# Design review: a minibinder for the DMSO reductase iron-sulfur subunit

The target is the iron-sulfur subunit of a bacterial DMSO reductase.

Target sequence: MTTQYGFYIDSARCTGCKTCELACKDYKNLSPAVNFRRIYEYAGGDWQEDNGVWHQNVFSYYLSISCNHCEDPACVKVCPSGAMHKREDGFVVVDESVCIGCRYCHMACPYGAPQFDSEKGHMTKCDGCYERVAVGKKPICAESCPLRALDFGPIDELREKHGNLAEIAPLPEAHYTKPNLVIKPNANSRPVNDTTGHLANPREV

Starting binder sequence: MYEEIKEFLRRRGYKPIVIVNINGNYFIVIFYDPKGELKAGLVRKDDDDDLDVLKIIIDGEIYVIKIV

Every structure and outcome here reflects a computational prediction of the interface, and none is a laboratory measurement.

## 1. I22D/L38I/L42Y

This variant replaces three hydrophobic binder residues. Ile22 lies against target Asp72 and Ala74 and makes a backbone hydrogen bond to Lys77, Leu38 touches target Arg103, Tyr104 and Met107, and Leu42 meets target Tyr176.

With I22D/L38I/L42Y, the binder likely ranks below the starting design, which remains the current lead. No reliable bound arrangement emerges. A carboxylate beside target Asp72 may be repelled, but the other substitutions could also contribute.

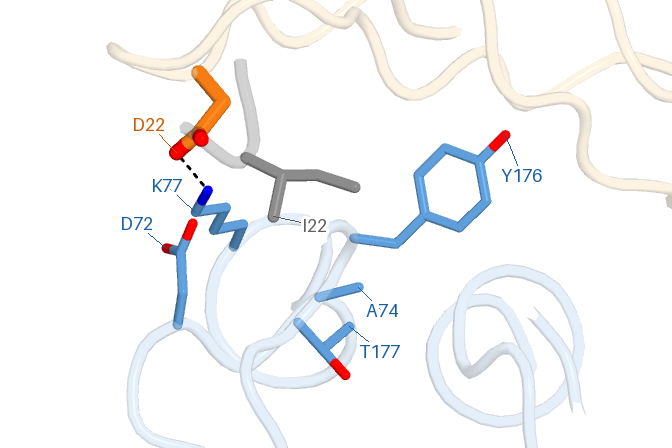
I22D near target Asp72, Ala74 and Lys77, with the old side chain in gray, the new one in orange and target residues in blue. Here and below, any dashes link polar atoms that lie close in one sampled model; the text goes by what most predictions agree on, which may be fewer bonds.

## 2. Y26K

Binder Tyr26 rests against target His175 and Tyr176 and hydrogen-bonds to the histidine. Y26K exchanges its ring for a flexible, positively charged chain.

Introducing Y26K is predicted to lower affinity for the target, and the substitution is dropped. The binder's placement becomes uncertain, which suggests that lysine cannot replace the flat surface and hydroxyl that tyrosine offers these target rings.

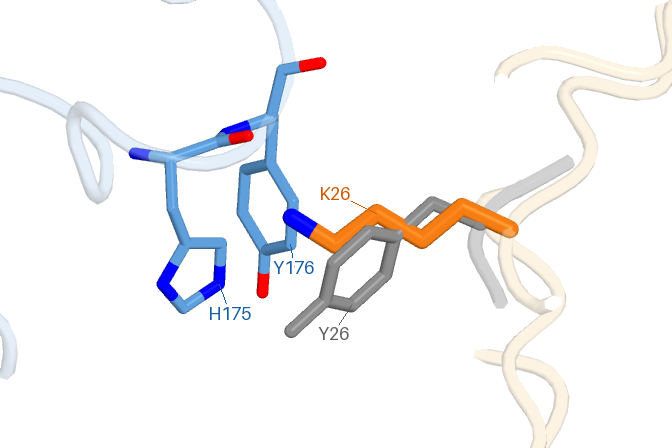
Y26K overlaid on the earlier design's pose, beside target His175 and Tyr176.

## 3. I17E

Ile17, on the binder's first strand, contacts target Tyr104. I17E puts an acidic side chain in its place.

Per the model, binding after I17E moves upward, and this variant becomes the current lead. Glu17 still lies against Tyr104 and now also hydrogen-bonds to it. Glutamate probably suits a tyrosine because its methylenes can touch the ring while its carboxylate accepts a bond from the hydroxyl. Elsewhere, binder Ile30 gains contact with target Val78, binder Asn23 stops packing against target Asp72, and binder Tyr26 loses its hydrogen bond to target His175.

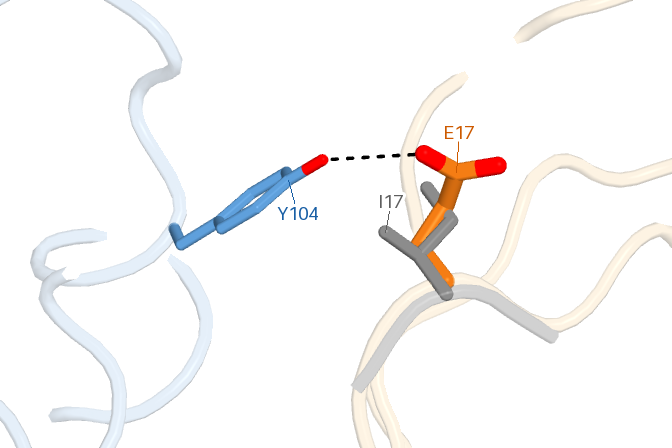
I17E beside target Tyr104.

## 4. I22L/I30V/P34K

In the current lead, Ile22 touches target Ala74, Lys77 and Tyr176, while Ile30, on the second strand, touches target Val78 and Tyr104. Binder Pro34 sits in a loop with no persistent target contact.

I22L/I30V/P34K is expected to render the binder more potent at binding, and all three substitutions carry forward. Leu22 keeps Ala74, Tyr176 and the backbone hydrogen bond to Lys77, but no longer packs against that lysine. Val30 keeps Tyr104 and trades Val78 for target Met107, while Lys34 stays uninvolved. Binder Val20 now reaches Val78, and binder Asn21 gains a backbone bond to Lys77. The reshaped side chains may seat the strands better, though no substitution can be credited alone.

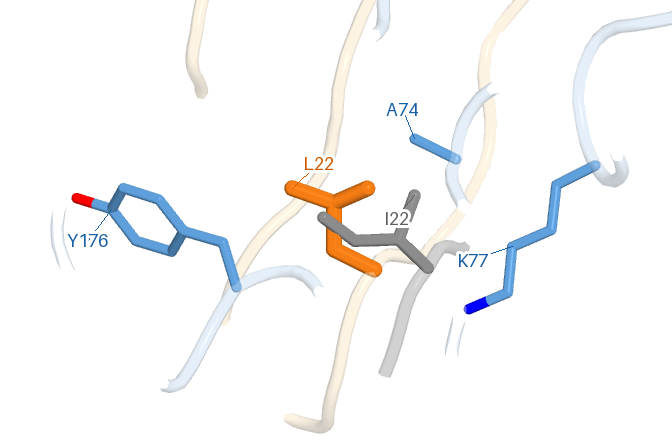
I22L among target Ala74, Lys77 and Tyr176.

## 5. I28V

Ile28, on the binder's second strand, contacts Ala108 in a target helix. I28V trims one carbon while keeping the branching that suits a strand.

The predicted grip of the I28V variant tightens, making it the current lead. Val28 still touches Ala108, and binder Asn23 picks up contact with target Tyr176. The smaller side chain may let the sheet settle more comfortably against the helix.

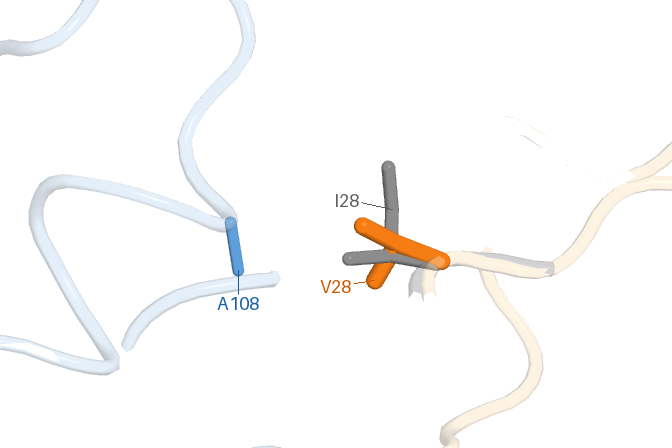
I28V next to target Ala108.

## 6. E17Q/N21F/L38F

Binder Glu17 hydrogen-bonds to target Tyr104, binder Asn21 has a backbone bond to target Lys77, and binder Leu38 covers target Arg103, Tyr104 and Met107. The substitutions neutralize the first and make the others aromatic.

With E17Q/N21F/L38F, the binder likely ranks far below the current lead. Its position is too uncertain to assign contacts. A rigid ring at 38 might crowd the target, but that cannot be separated from the changes at 17 and 21.

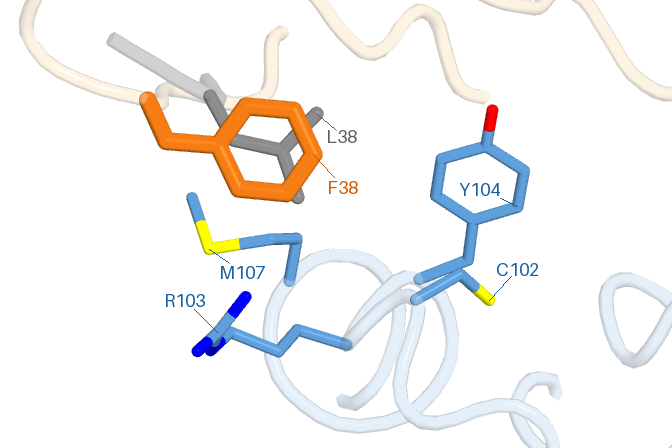
L38F with target Arg103, Tyr104 and Met107.

## 7. N21E/N23I/K39I

Binder Asn21 bonds to target Lys77 through its backbone. Binder Asn23 touches target Tyr176 and hydrogen-bonds to the backbone of His175, while binder Lys39 only grazes target Met107.

Introducing N21E/N23I/K39I sharply lowers the computed affinity, so the current lead stands. The prediction does not settle on a complex. Isoleucine cannot form the side-chain hydrogen bonds of asparagine, making position 23 a plausible cause, although it is not changed alone.

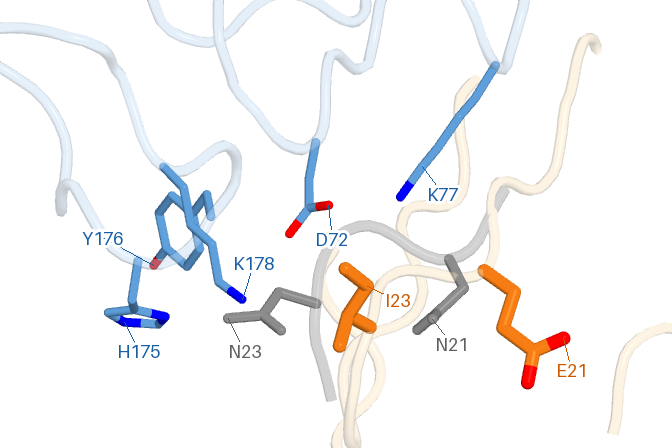
N23I and N21E overlaid on the earlier pose, near target Asp72, Lys77, His175 and Tyr176.

## 8. F27L/L38M/L42F

Binder Phe27 has no lasting contact with the target. On the third strand, Leu38 meets target Arg103, Tyr104 and Met107, and Leu42 meets target Tyr176.

Per the model, binding after F27L/L38M/L42F moves upward, and all three substitutions join the current lead. Leu27 remains outside the interface, Met38 keeps Tyr104 and Met107 but releases Arg103, and Phe42 spans target Pro110 and Tyr176. Binder Asn23 shifts its packing from Tyr176 to target Asp72 and hydrogen-bonds to both Asp72 and the Tyr176 backbone. Aromatic rings stack well with proline, so Phe42 may help, but the gain belongs to the set.

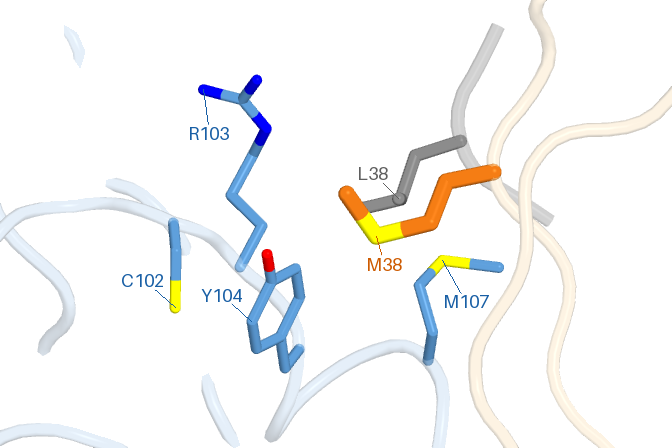
L38M with target Arg103, Tyr104 and Met107.

## 9. L22K/V30Y/F42L

In the current lead, Leu22 touches target Asp72 and Ala74, Val30 touches target Tyr104, and Phe42 touches target Pro110 and Tyr176. The substitutions add charge at 22, add bulk at 30 and restore leucine at 42.

L22K/V30Y/F42L is predicted to render the binder much less potent at binding, and is set aside. No dependable pose results. Because earlier leads accommodate Leu42, the lysine or the bulky tyrosine seems the likelier source of disruption.

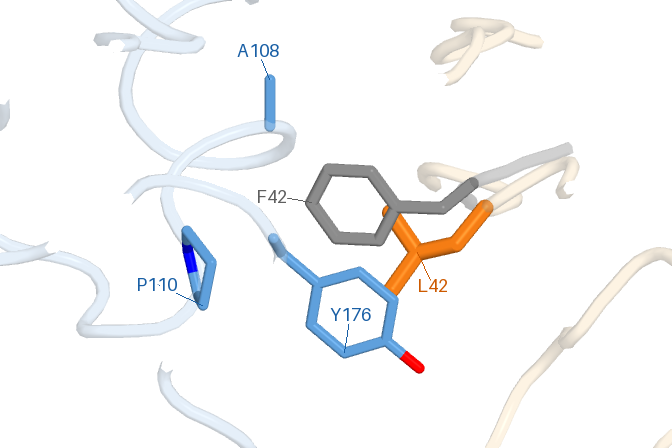
F42L overlaid on the earlier pose, with target Ala108, Pro110 and Tyr176.

## 10. A40L

Ala40, on the binder's third strand, presents its methyl group to target Met107. A40L enlarges this nonpolar side chain.

The modelled grip of the A40L variant loosens greatly, so Ala40 stays. The binder no longer has a well-defined position. The sheet probably approaches Met107 too closely here to house a large side chain comfortably.

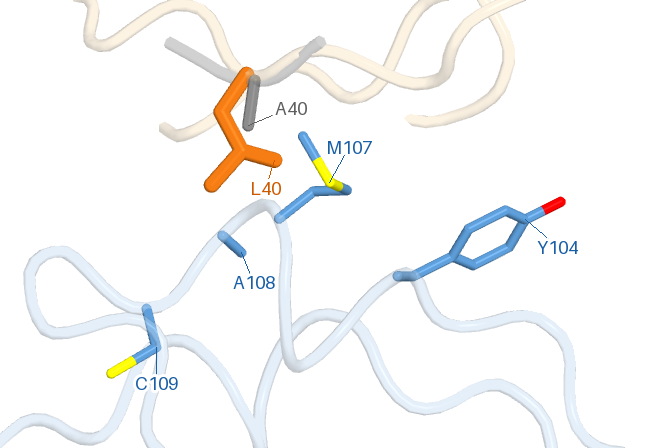
A40L overlaid on the earlier pose, near target Tyr104, Met107 and Ala108.

## 11. A40M/F42Y/I57V

This variant changes binder Ala40, which touches target Met107, and binder Phe42, which touches target Pro110 and Tyr176. It also shortens Ile57, a fourth-strand binder residue that just brushes Tyr176.

With A40M/F42Y/I57V, the binder likely ranks far below the current lead. Met40 still contacts Met107, Tyr42 keeps its neighbors and adds a hydrogen bond to the backbone of target Ala108, and Val57 makes no consistent contact. These contacts do not explain so large a loss. Strain from bulk at 40 would fit the A40L result, but remains an inference.

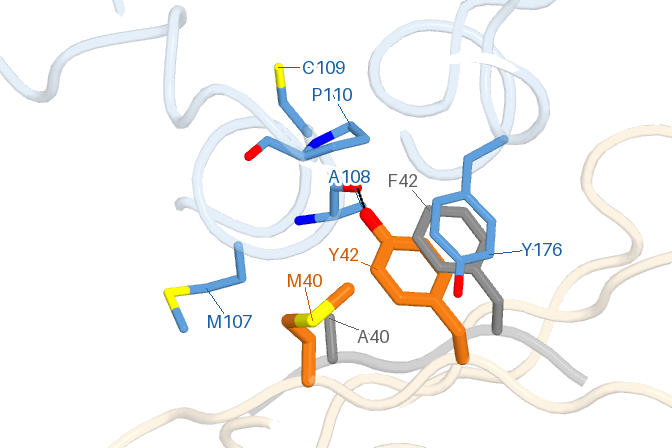
F42Y and A40M with target Met107, Ala108, Pro110 and Tyr176.

## 12. Y26V/V28Y/V30A

Along the binder's second strand, Tyr26 engages target His175 and Tyr176, Val28 now touches target Val78, and Val30 touches target Tyr104. The substitutions move the ring from 26 to 28 and shrink residue 30.

Introducing Y26V/V28Y/V30A is predicted to lower affinity steeply, and none of the three is kept. New contacts cannot be read reliably. Losing Tyr26 and crowding position 28 would agree with the Y26K and I28V results, respectively.

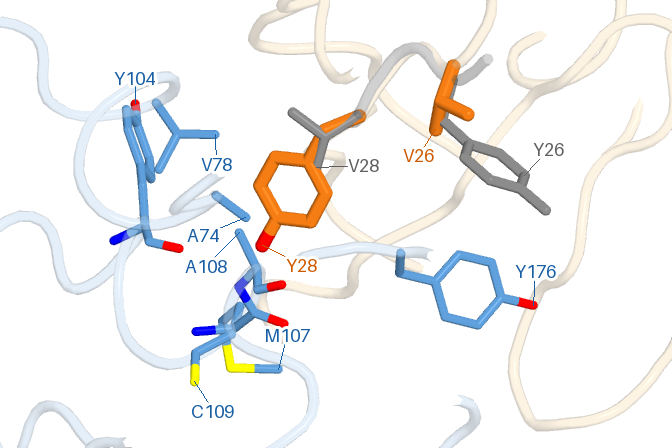
V28Y and Y26V overlaid on the earlier pose, near target Val78, Ala108 and Tyr176.

## 13. L22D

Binder Leu22 lies against target Asp72 and Ala74. L22D replaces it with a shorter, negatively charged side chain.

Per the model, binding after L22D moves far downward relative to the current lead, which is retained. No convincing complex forms. Lost nonpolar contact with Ala74 and repulsion from Asp72 are both plausible, and the result strengthens the suspicion about Asp22 in variant 1.

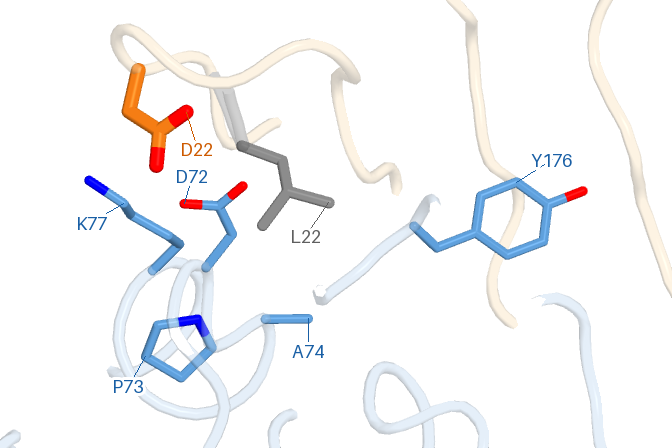
L22D overlaid on the earlier pose, with target Asp72, Ala74 and Lys77.

## 14. E17W/Y26M/M38I

Binder Glu17 hydrogen-bonds to target Tyr104, binder Tyr26 hydrogen-bonds to target His175 and touches Tyr176, and binder Met38 lies across target Tyr104 and Met107.

E17W/Y26M/M38I is expected to render the binder far less potent at binding, leaving the current lead unchanged. Its docking is unresolved. Removing both the carboxylate and the phenol probably sacrifices their hydrogen bonds. Ile38 also appears in variant 1, but neither variant isolates it.

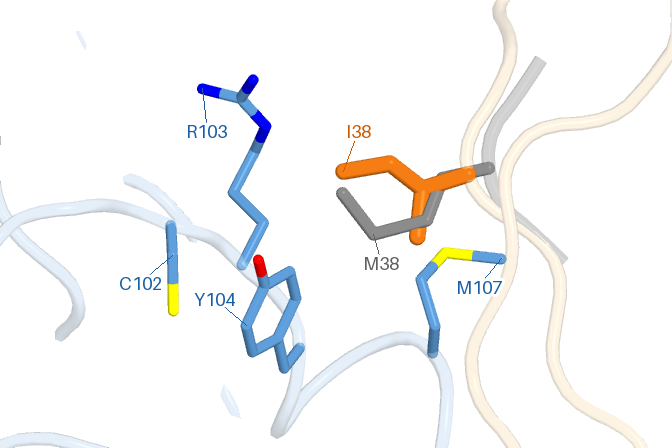
M38I overlaid on the earlier pose, with target Arg103, Tyr104 and Met107.

## 15. L22F

L22F keeps binder position 22 hydrophobic, placing an aromatic ring where leucine meets target Asp72 and Ala74.

The computed grip of the L22F variant loosens substantially, so Leu22 stays. The prediction gives no trustworthy placement. Hydrophobicity alone appears insufficient: together with L22D, this suggests a site shaped for a medium aliphatic side chain.

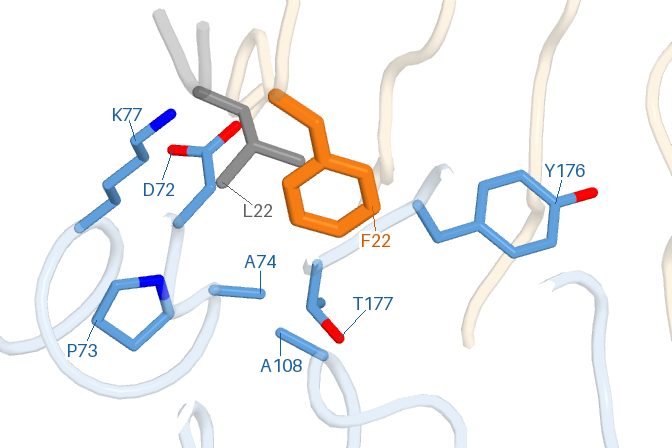
L22F among target Asp72, Ala74, Lys77 and Tyr176.

## 16. L22N/Y26F/V30H

Polar residues replace binder Leu22, which touches target Asp72 and Ala74, and binder Val30, which touches target Tyr104. Binder Tyr26, hydrogen-bonded to target His175 and resting on Tyr176, loses its hydroxyl.

With L22N/Y26F/V30H, the binder likely ranks far below the current lead, and the variant is not adopted. Its binding mode is uncertain. Poorer nonpolar packing and the missing hydroxyl could each contribute, so the value of the hydroxyl alone remains unknown.

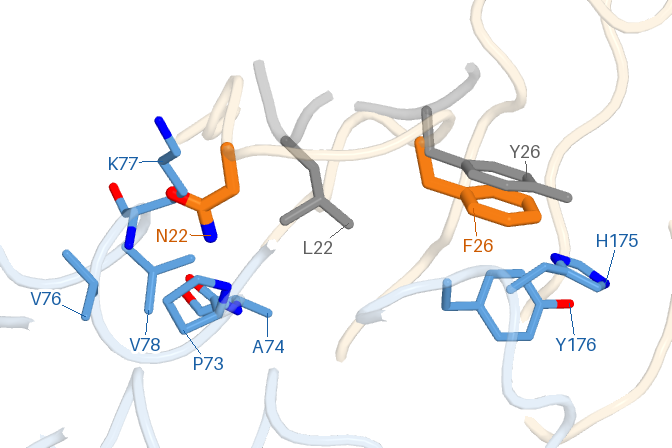
Y26F and L22N overlaid on the earlier pose, near target Ala74, Lys77, His175 and Tyr176.

## The resulting design and the target's preferences

The best design is variant 8, which carries I17E/I22L/F27L/I28V/I30V/P34K/L38M/L42F. It is predicted to bind far better than the starting design, with a confidently modelled interface.

Final binder sequence: MYEEIKEFLRRRGYKPEVIVNLNGNYLVVVFYDKKGEMKAGFVRKDDDDDLDVLKIIIDGEIYVIKIV

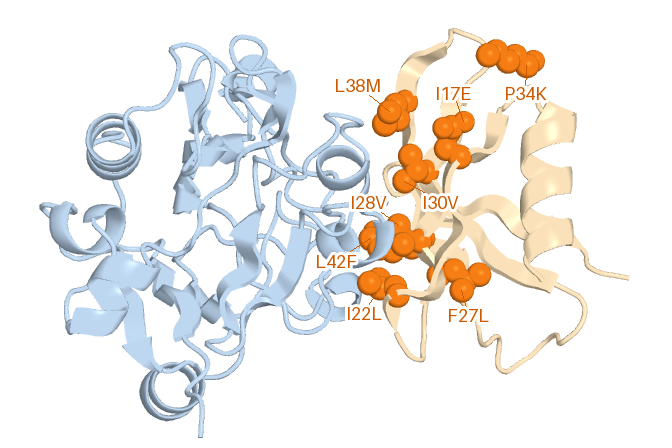
The whole final complex, with the target in pale blue, the binder in pale orange and side chains that differ from the start as orange spheres.

The predictions favor three binder strands presenting a closely fitted, mostly nonpolar face. Binder Val18, Val20, Val28 and Val30 together cover target Lys77, Val78 and Tyr104, and valine outperforms isoleucine at 28. Binder position 22 favors leucine or isoleucine against target Ala74, and position 40 favors a small alanine against target Met107. Binder Met38, on target Tyr104 and Met107, and binder Phe42, on target Pro110 and Tyr176, complete the face, though their benefit is seen only in combination.

The favored polar contacts pair binder Glu17 with target Tyr104, binder Asn23 with target Asp72 and the Tyr176 backbone, and binder Tyr26 with target His175.

The clearest things to avoid, each predicted to weaken binding on its own, are aspartate or phenylalanine at binder position 22, lysine at 26 and leucine at 40. Combined substitutions also caution, less directly, against rings at 28, 30 or 38, methionine at 40, tyrosine at 42 and a nonpolar residue at 23.